Side-chain changes in a minibinder against the bacterial ribonuclease P protein

The target is the protein component of bacterial ribonuclease P.

Target sequence: MKPCSFTKKERLLKKQDFIEAVSKGRRFRTKNFTIFIKQNDRGIKRLGLSVSRKVGTAVKRNRIKRLIREFFRQNKEMFPASSDISISVRYGYSPAGLSEPARELAEFLTRLKSITNGG

Starting binder sequence: GPLAFLKKLNFPADPYLQAAAYQGLAVAVDELADSLEEGKLEEITPEEVLDIVKDTFEDDGEDAAKNFESFKKNFKKGAEDGDWIKELFSQ

This is the structural model for those sequences.
């Protein structure tokens, strides 16, 4: 079996879960993303994505979503345990290559672990 | 910050619309934060913020336009306070 798959139960789909992640989660800013992270009690990591319509066409927005989902699928261990993660891709973002979202998110997640362990 | 600012508006909306508004304000603050580093904070207008927030509401179904117009009215009323930029972008 593929331990790095991205299943339906790992998708942050329900309106109620969105409300909880945004309203009660911790907010983080990166160059191109606004990120909300809330601990859950499900023992799994869930990802929700939104991309501003001003980023471009539906094709471009779906490509960006696919790149971020691929990063999540391949790098689950970098994300905080038992957490709902909502990533909003900000206005005007247009990645030049497939590795740009991955690099930015990897740097963020590395810093996040440093912050949560530092006191 | 965006949450404290939203609470001060007393935006009358159900919990889903409150979350969407908060998300929109948070995205707007993050998008416009470079203006802070360039010393252009006072050049940020309510309309720039609202333009970014509007995209958050456009994904909320058939009532999206009504919901955004309600938020816009409340936001503009709150932005008449001379400290609205400091309140929104602080924290």
């Amino acid at each position: 079996m593929k331990p790095c798959s991205f299943t339906k139960k790992e998708r942050l789909l329900k309106k109620q879960d969105f409300i909880e992640a945004v309203s009660k989660g911790r907010r983080f800013r990166t160059k191109n993303f606004t990120i909300f992270i809330k601990q859950n009690d499900r023992g799994i990591k869930r990802l929700g994505l939104s991309v501003s319509r001003k980023v471009g066409t539906a094709v471009k927005r779906n490509r960006i979503k696919r790149l971020i989902r691929e990063f999540f699928r391949q790098n689950k261990e970098m994300f905080p345990a038992s957490s709902d993660i909502s990533i909003s891709v900000r206005y005007g973002y247009s990645p030049a290559g497939l590795s740009e979202p991955a690099r930015e998110l990897a740097e963020f997640l590395t810093r996040l672990k440093s912050i949560t362990n530092g006191g | 910050g965006p949450l404290a600012f939203l609470k001060k508006l007393n935006f009358p909306a159900d919990p889903y619309l409150q979350a969407a508004a908060y998300q929109g304000l948070a995205v707007a603050v993050d998008e416009l934060a470079d203006s802070l580093e360039e010393g252009k904070l006072e050049e940020i207008t309510p309309e720039e913020v609202l333009d970014i927030v509007k995209d958050t509401f456009e994904d909320d179904g058939e009532d999206a336009a009504k919901n955004f117009e309600s938020f816009k009215k409340n936001f503009k009323k709150g932005a008449e306070d001379g400290d609205w930029i400091k309140e929104l972008f602080s924290q």

All structures and effects described here come from computation, and none has been measured by experiment.

Mutant 1. The starting binder is the first template, the design on which a change is made and against which it is judged. Y16F removes the hydroxyl from Tyr16, in the binder's second helix, which rests against target Lys15, Phe18 and Ile19. Carrying Y16F, the binder is predicted to bind about as well as the template, which stays as it is. The new ring touches target Gln16 and Ile19, and the hydroxyl appears dispensable.

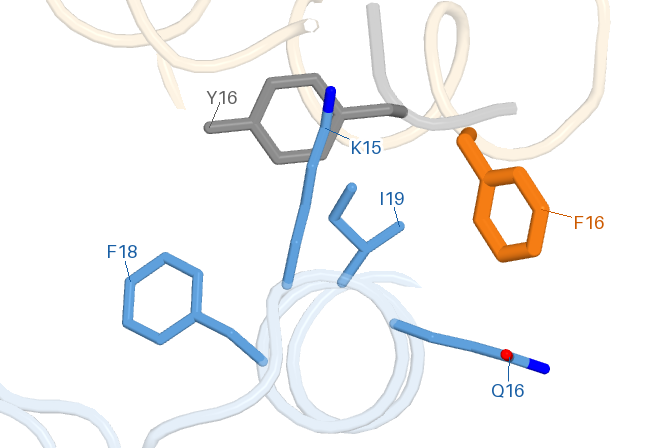
Y16F beside target Lys15, Gln16, Phe18 and Ile19, with the old side chain in gray, the new one in orange and target residues in blue. Each close-up shows one of several predicted models, with close polar atoms joined by dashes; only those that persist from model to model count as bonds in the text.

Mutant 2. D30T replaces a second-helix aspartate that forms a salt bridge with target Arg27, hydrogen-bonds to Thr34 and lies against Arg29 and Arg90. With D30T, the binder's modelled hold on the target loosens. The mutant cannot be placed reliably, so its contacts are unknown. Threonine can still form hydrogen bonds, but this arginine-rich patch probably favors a negative charge.

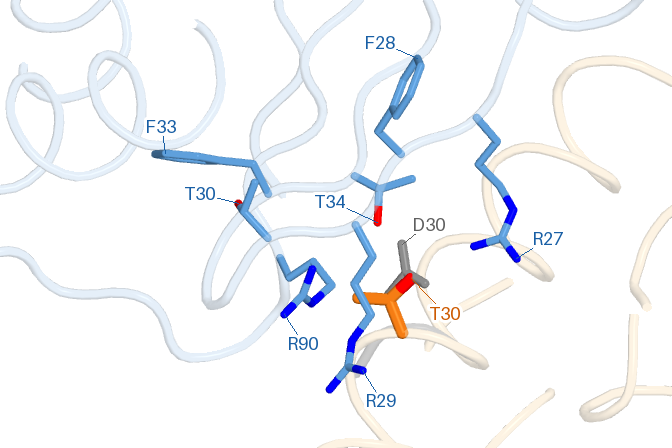
D30T, laid onto the template's pose, with target Arg27, Arg29, Thr34 and Arg90.

Mutant 3. E58F puts an aromatic ring in the third helix, where Glu58 lies along target Arg53 and pairs with its charge. Following E58F, the binder is expected to bind about as strongly as before, and the template keeps Glu58. Phenylalanine finds no lasting contact with the target, which suggests that the lost salt bridge contributes little.

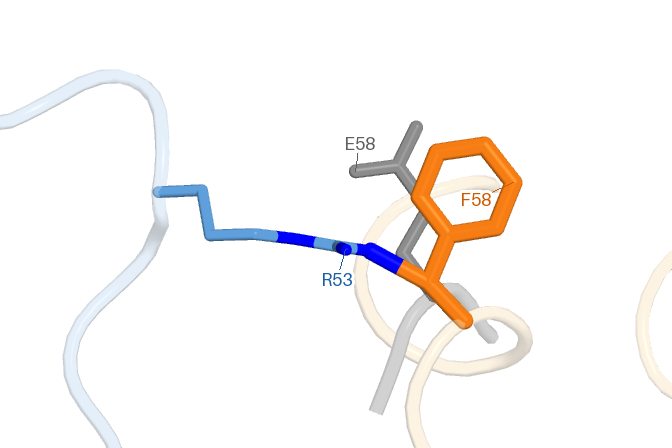
E58F with target Arg53.

Mutant 4. V27A trims a second-helix valine that sits against target Thr34 and Arg90. With this change, predicted binding suffers. No dependable bound arrangement emerges, but a likely explanation is that alanine leaves a gap where the valine's methyl groups meet the target.

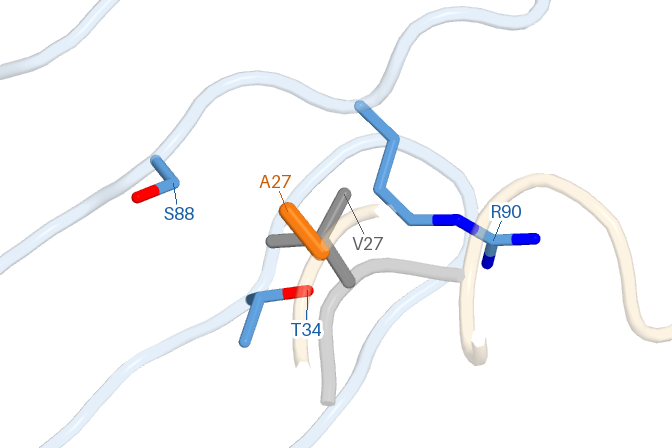
V27A with target Thr34, Ser88 and Arg90.

Mutant 5. D55M alters the third helix, where Asp55 hydrogen-bonds to target Ser52 and touches Lys54. If D55M is tested, it is expected to come out behind the template. The mutant's position on the target is uncertain. Methionine, long and uncharged, is plausibly a poor substitute for a carboxylate beside this polar, basic stretch.

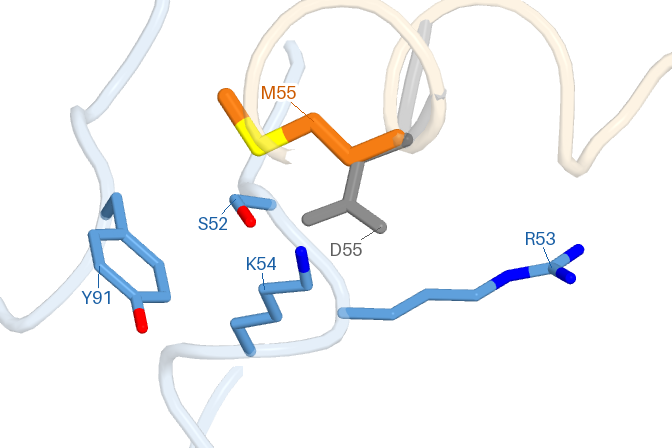
D55M, superimposed on the template's pose, with target Ser52, Arg53, Lys54 and Tyr91.

Mutant 6. A26V enlarges a second-helix alanine that nestles against target Arg27 and Phe36. Here A26V lowers predicted binding. The model does not settle on a trustworthy complex. The space may be too tight for valine, which also favors a helix less than alanine does.

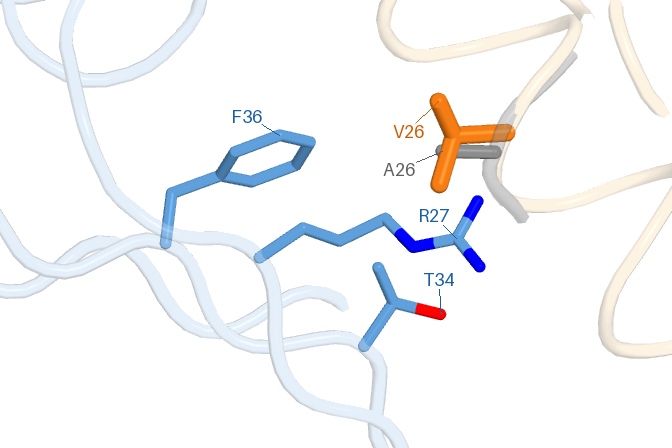
A26V with target Arg27, Thr34 and Phe36.

Mutant 7. A26D replaces the same alanine, bringing a negative charge next to target Arg27 and Phe36. Carrying A26D, the binder is impaired in computed binding relative to the template. With no reliable placement, there is no evidence of pairing with the arginine. Extra bulk may again be the trouble, along with the cost of stripping water from a carboxylate.

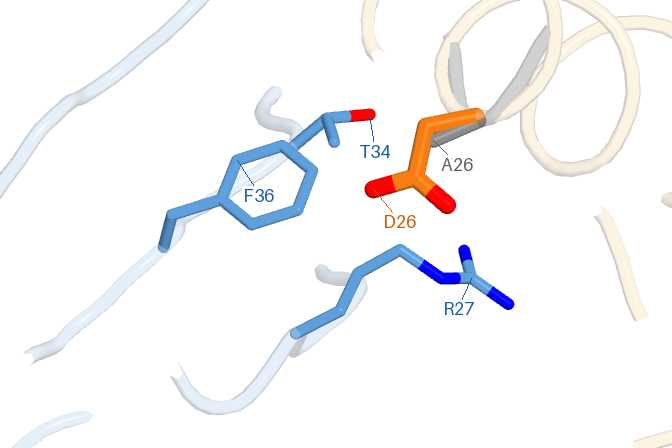
A26D, laid onto the template's pose, with target Arg27, Thr34 and Phe36.

Mutant 8. Y22P substitutes proline for a second-helix tyrosine that leans on target Val22 and Phe36. With Y22P, the predicted grip on the target weakens. How the mutant docks is unresolved. Proline both removes the aromatic ring and lacks the backbone NH that a helix uses for hydrogen bonding, and either could be responsible.

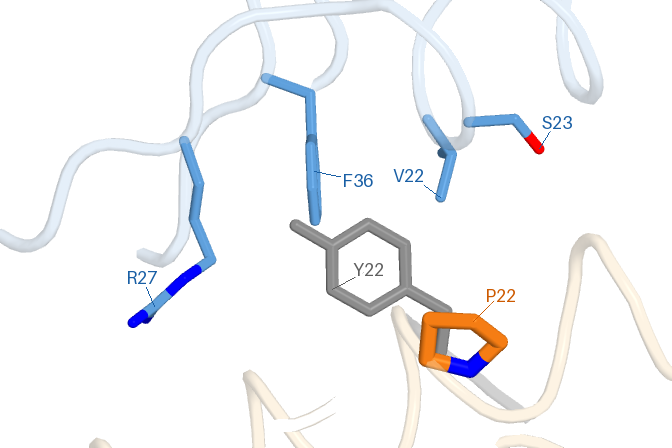
Y22P, overlaid on the template's pose, with target Val22, Ser23, Arg27 and Phe36.

Mutant 9. D30G removes the side chain that engages target Arg27, Arg29, Thr34 and Arg90. Following D30G, the binder is predicted to bind more weakly. No convincing complex is obtained. As with threonine, the missing carboxylate is the likely cause, and glycine's flexibility may also unsettle the helix.

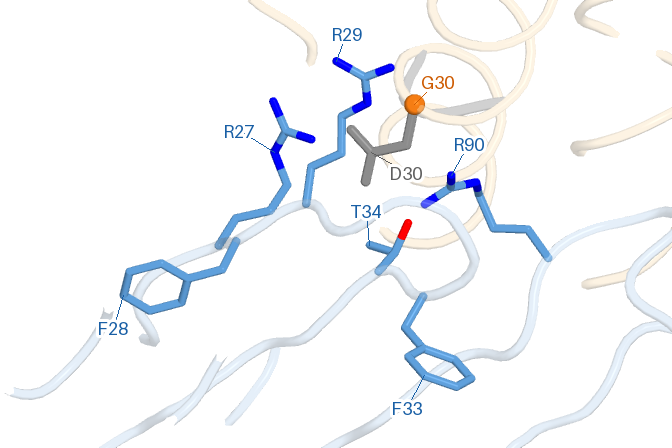
D30G, laid onto the template's pose, with target Arg27, Arg29, Thr34 and Arg90.

Mutant 10. E31T shortens and neutralizes a second-helix glutamate that forms a salt bridge with target Arg90 and touches Tyr91. With this change, predicted binding improves, and the mutant becomes the template. Thr31 only grazes target Arg90, so the contacts do not explain the gain. A salt bridge in a model is no guarantee that a residue is the best choice for its position.

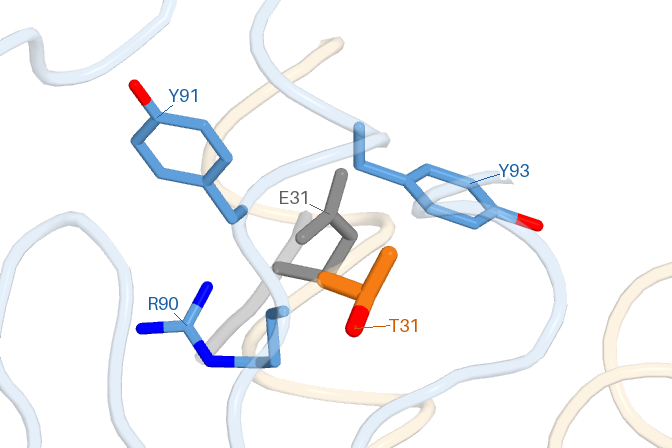
E31T with target Arg90, Tyr91 and Tyr93.

Mutant 11. A20I, made on the template carrying E31T, enlarges a second-helix alanine that only just reaches target Phe18. If A20I is tested, it is expected to come out ahead of the template, and the change is carried forward. Ile20 now sits against the Phe18 ring. The larger hydrophobic side chain probably fills space that alanine leaves open, shielding more nonpolar surface from water.

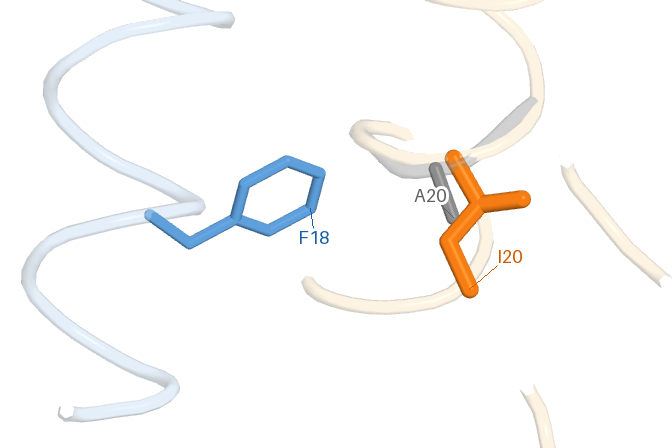
A20I with target Phe18.

Mutant 12. D30Y, made on the E31T/A20I template, puts a large ring in place of the aspartate that bonds to target Arg27 and Thr34. Here D30Y lowers predicted binding sharply. The binder has no well-defined position on the target. Tyrosine lacks the charge, as threonine and glycine do, and its bulk may add crowding to that loss.

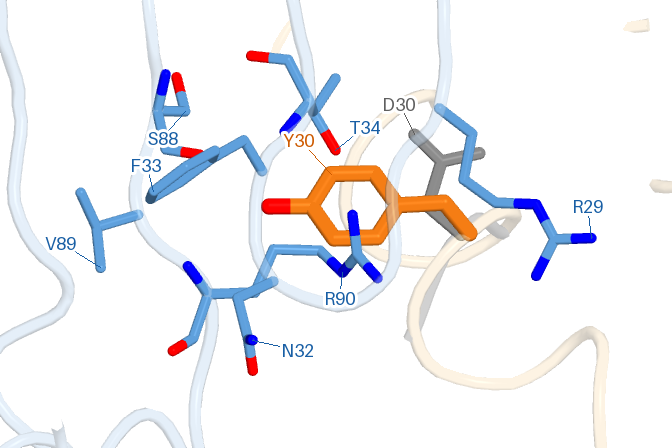
D30Y, superimposed on the template's pose, with target Arg29, Asn32, Thr34 and Arg90.

Mutant 13. A26E places a longer acidic side chain where the binder's alanine meets target Arg27 and Phe36. Carrying A26E, the binder is predicted to bind less well than the template. Glu26 keeps both neighbors and even adds a salt bridge to Arg27, so the contacts alone do not account for the loss. Since valine and aspartate also fall behind, the simplest inference is that this position needs a very small residue.

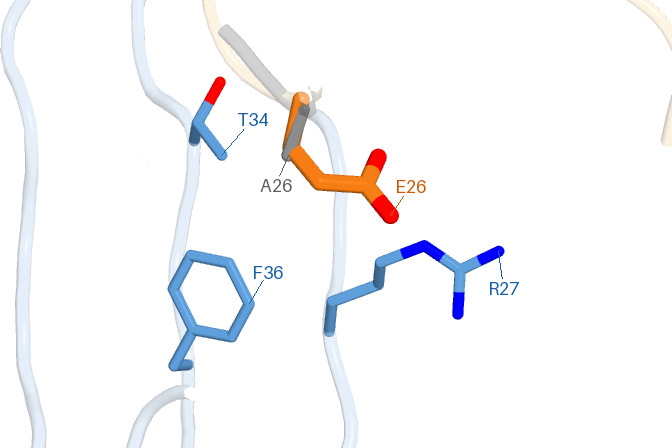
A26E with target Arg27, Thr34 and Phe36.

Mutant 14. Y16Q exchanges the ring lying against target Lys15, Phe18 and Ile19 for a flexible polar amide. With Y16Q, the modelled hold on the target loosens greatly. The glutamine touches target Lys15 and Ile19 but not Phe18. Elsewhere, binder Ala19 also loses Phe18, while binder Asp51 comes to rest against target Lys54. Phenylalanine at position 16 gives up its own Phe18 contact at no evident cost, so what matters is probably a broad aromatic side chain that helps seat this end of the helix.

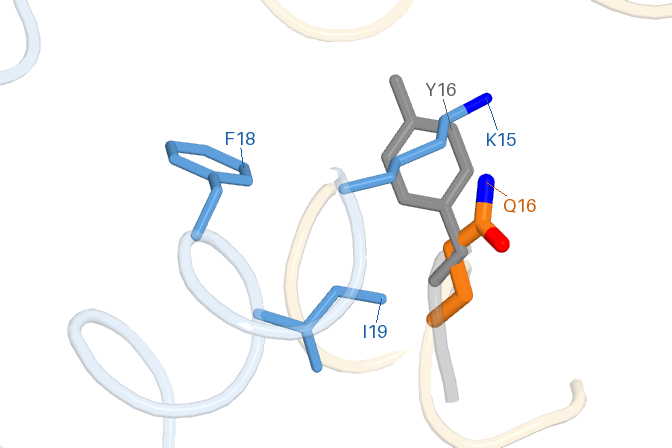
Y16Q with target Lys15, Phe18 and Ile19.

Mutant 15. D60H replaces a third-helix aspartate that has no consistent contact with the target. Following D60H, the binder is predicted to bind far more strongly, and this mutant becomes the template. His60 lies against target Phe18, which the second helix already contacts. A largely neutral ring likely suits this aromatic surface much better than a carboxylate does.

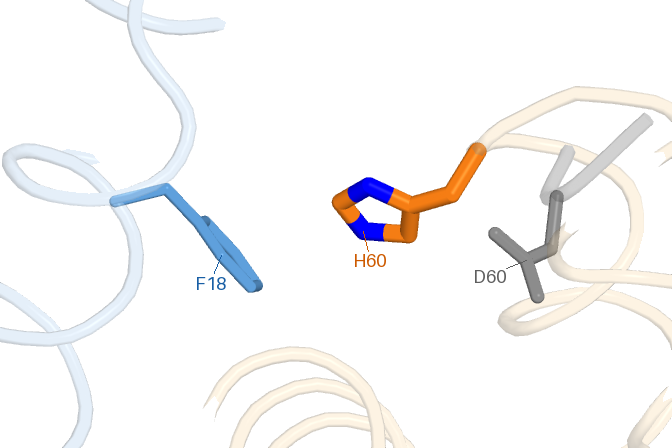
D60H with target Phe18.

Mutant 16. D55N turns an acid into an amide of nearly the same shape. In the current template, Asp55 touches target Ser52 and Arg53, hydrogen-bonding to the serine and to the arginine's backbone. With this change, computed binding suffers. Asn55 remains against both residues but loses the hydrogen bonds, and binder Pro15 loses contact with target Ile19. Taken with D55M, this suggests that the site depends on the carboxylate as a charged hydrogen-bond acceptor.

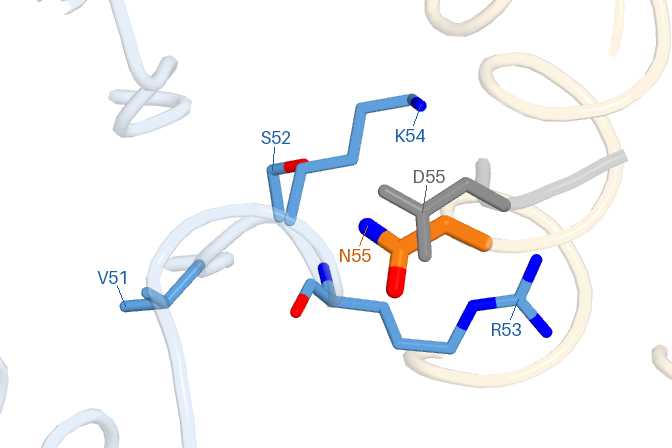
D55N with target Val51, Ser52, Arg53 and Lys54.

The best design overall is A20I/E31T/D60H. It is predicted to bind far better than the starting binder, and its interface is modelled with confidence.

Final binder sequence: GPLAFLKKLNFPADPYLQAIAYQGLAVAVDTLADSLEEGKLEEITPEEVLDIVKDTFEDHGEDAAKNFESFKKNFKKGAEDGDWIKELFSQ

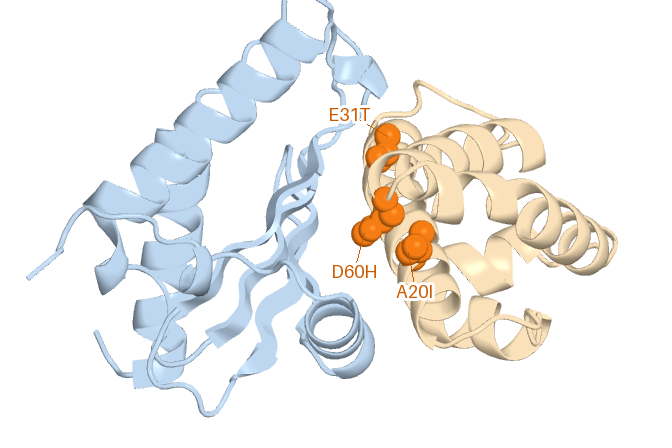
The whole final complex, with the target in pale blue, the binder in pale orange and the side chains of A20I/E31T/D60H as orange spheres.

The predictions favor a binder that covers the target's hydrophobic patch at Phe18 and Ile19. That means an aromatic ring at binder position 16, isoleucine at 20 and histidine at 60, alongside Ala19 and Gln23, the latter hydrogen-bonded to target Ser88. Along the second helix, they favor Tyr22 against target Val22 and Phe36, a small alanine at 26, and valine at 27 against target Thr34 and Arg90.

Negative charge is favored at particular places: binder Asp30 beside target Arg27 and Thr34, and binder Asp55 beside target Ser52 and the Arg53 backbone. The salt bridge from binder position 58 appears optional, and position 31 does better with threonine, which touches target Tyr91 in the final model. The changes to avoid, by these predictions, are replacing Asp30 or Asp55, enlarging Ala26 even to gain a salt bridge, trimming Val27, removing the ring at 16, and putting proline into the helix at 22.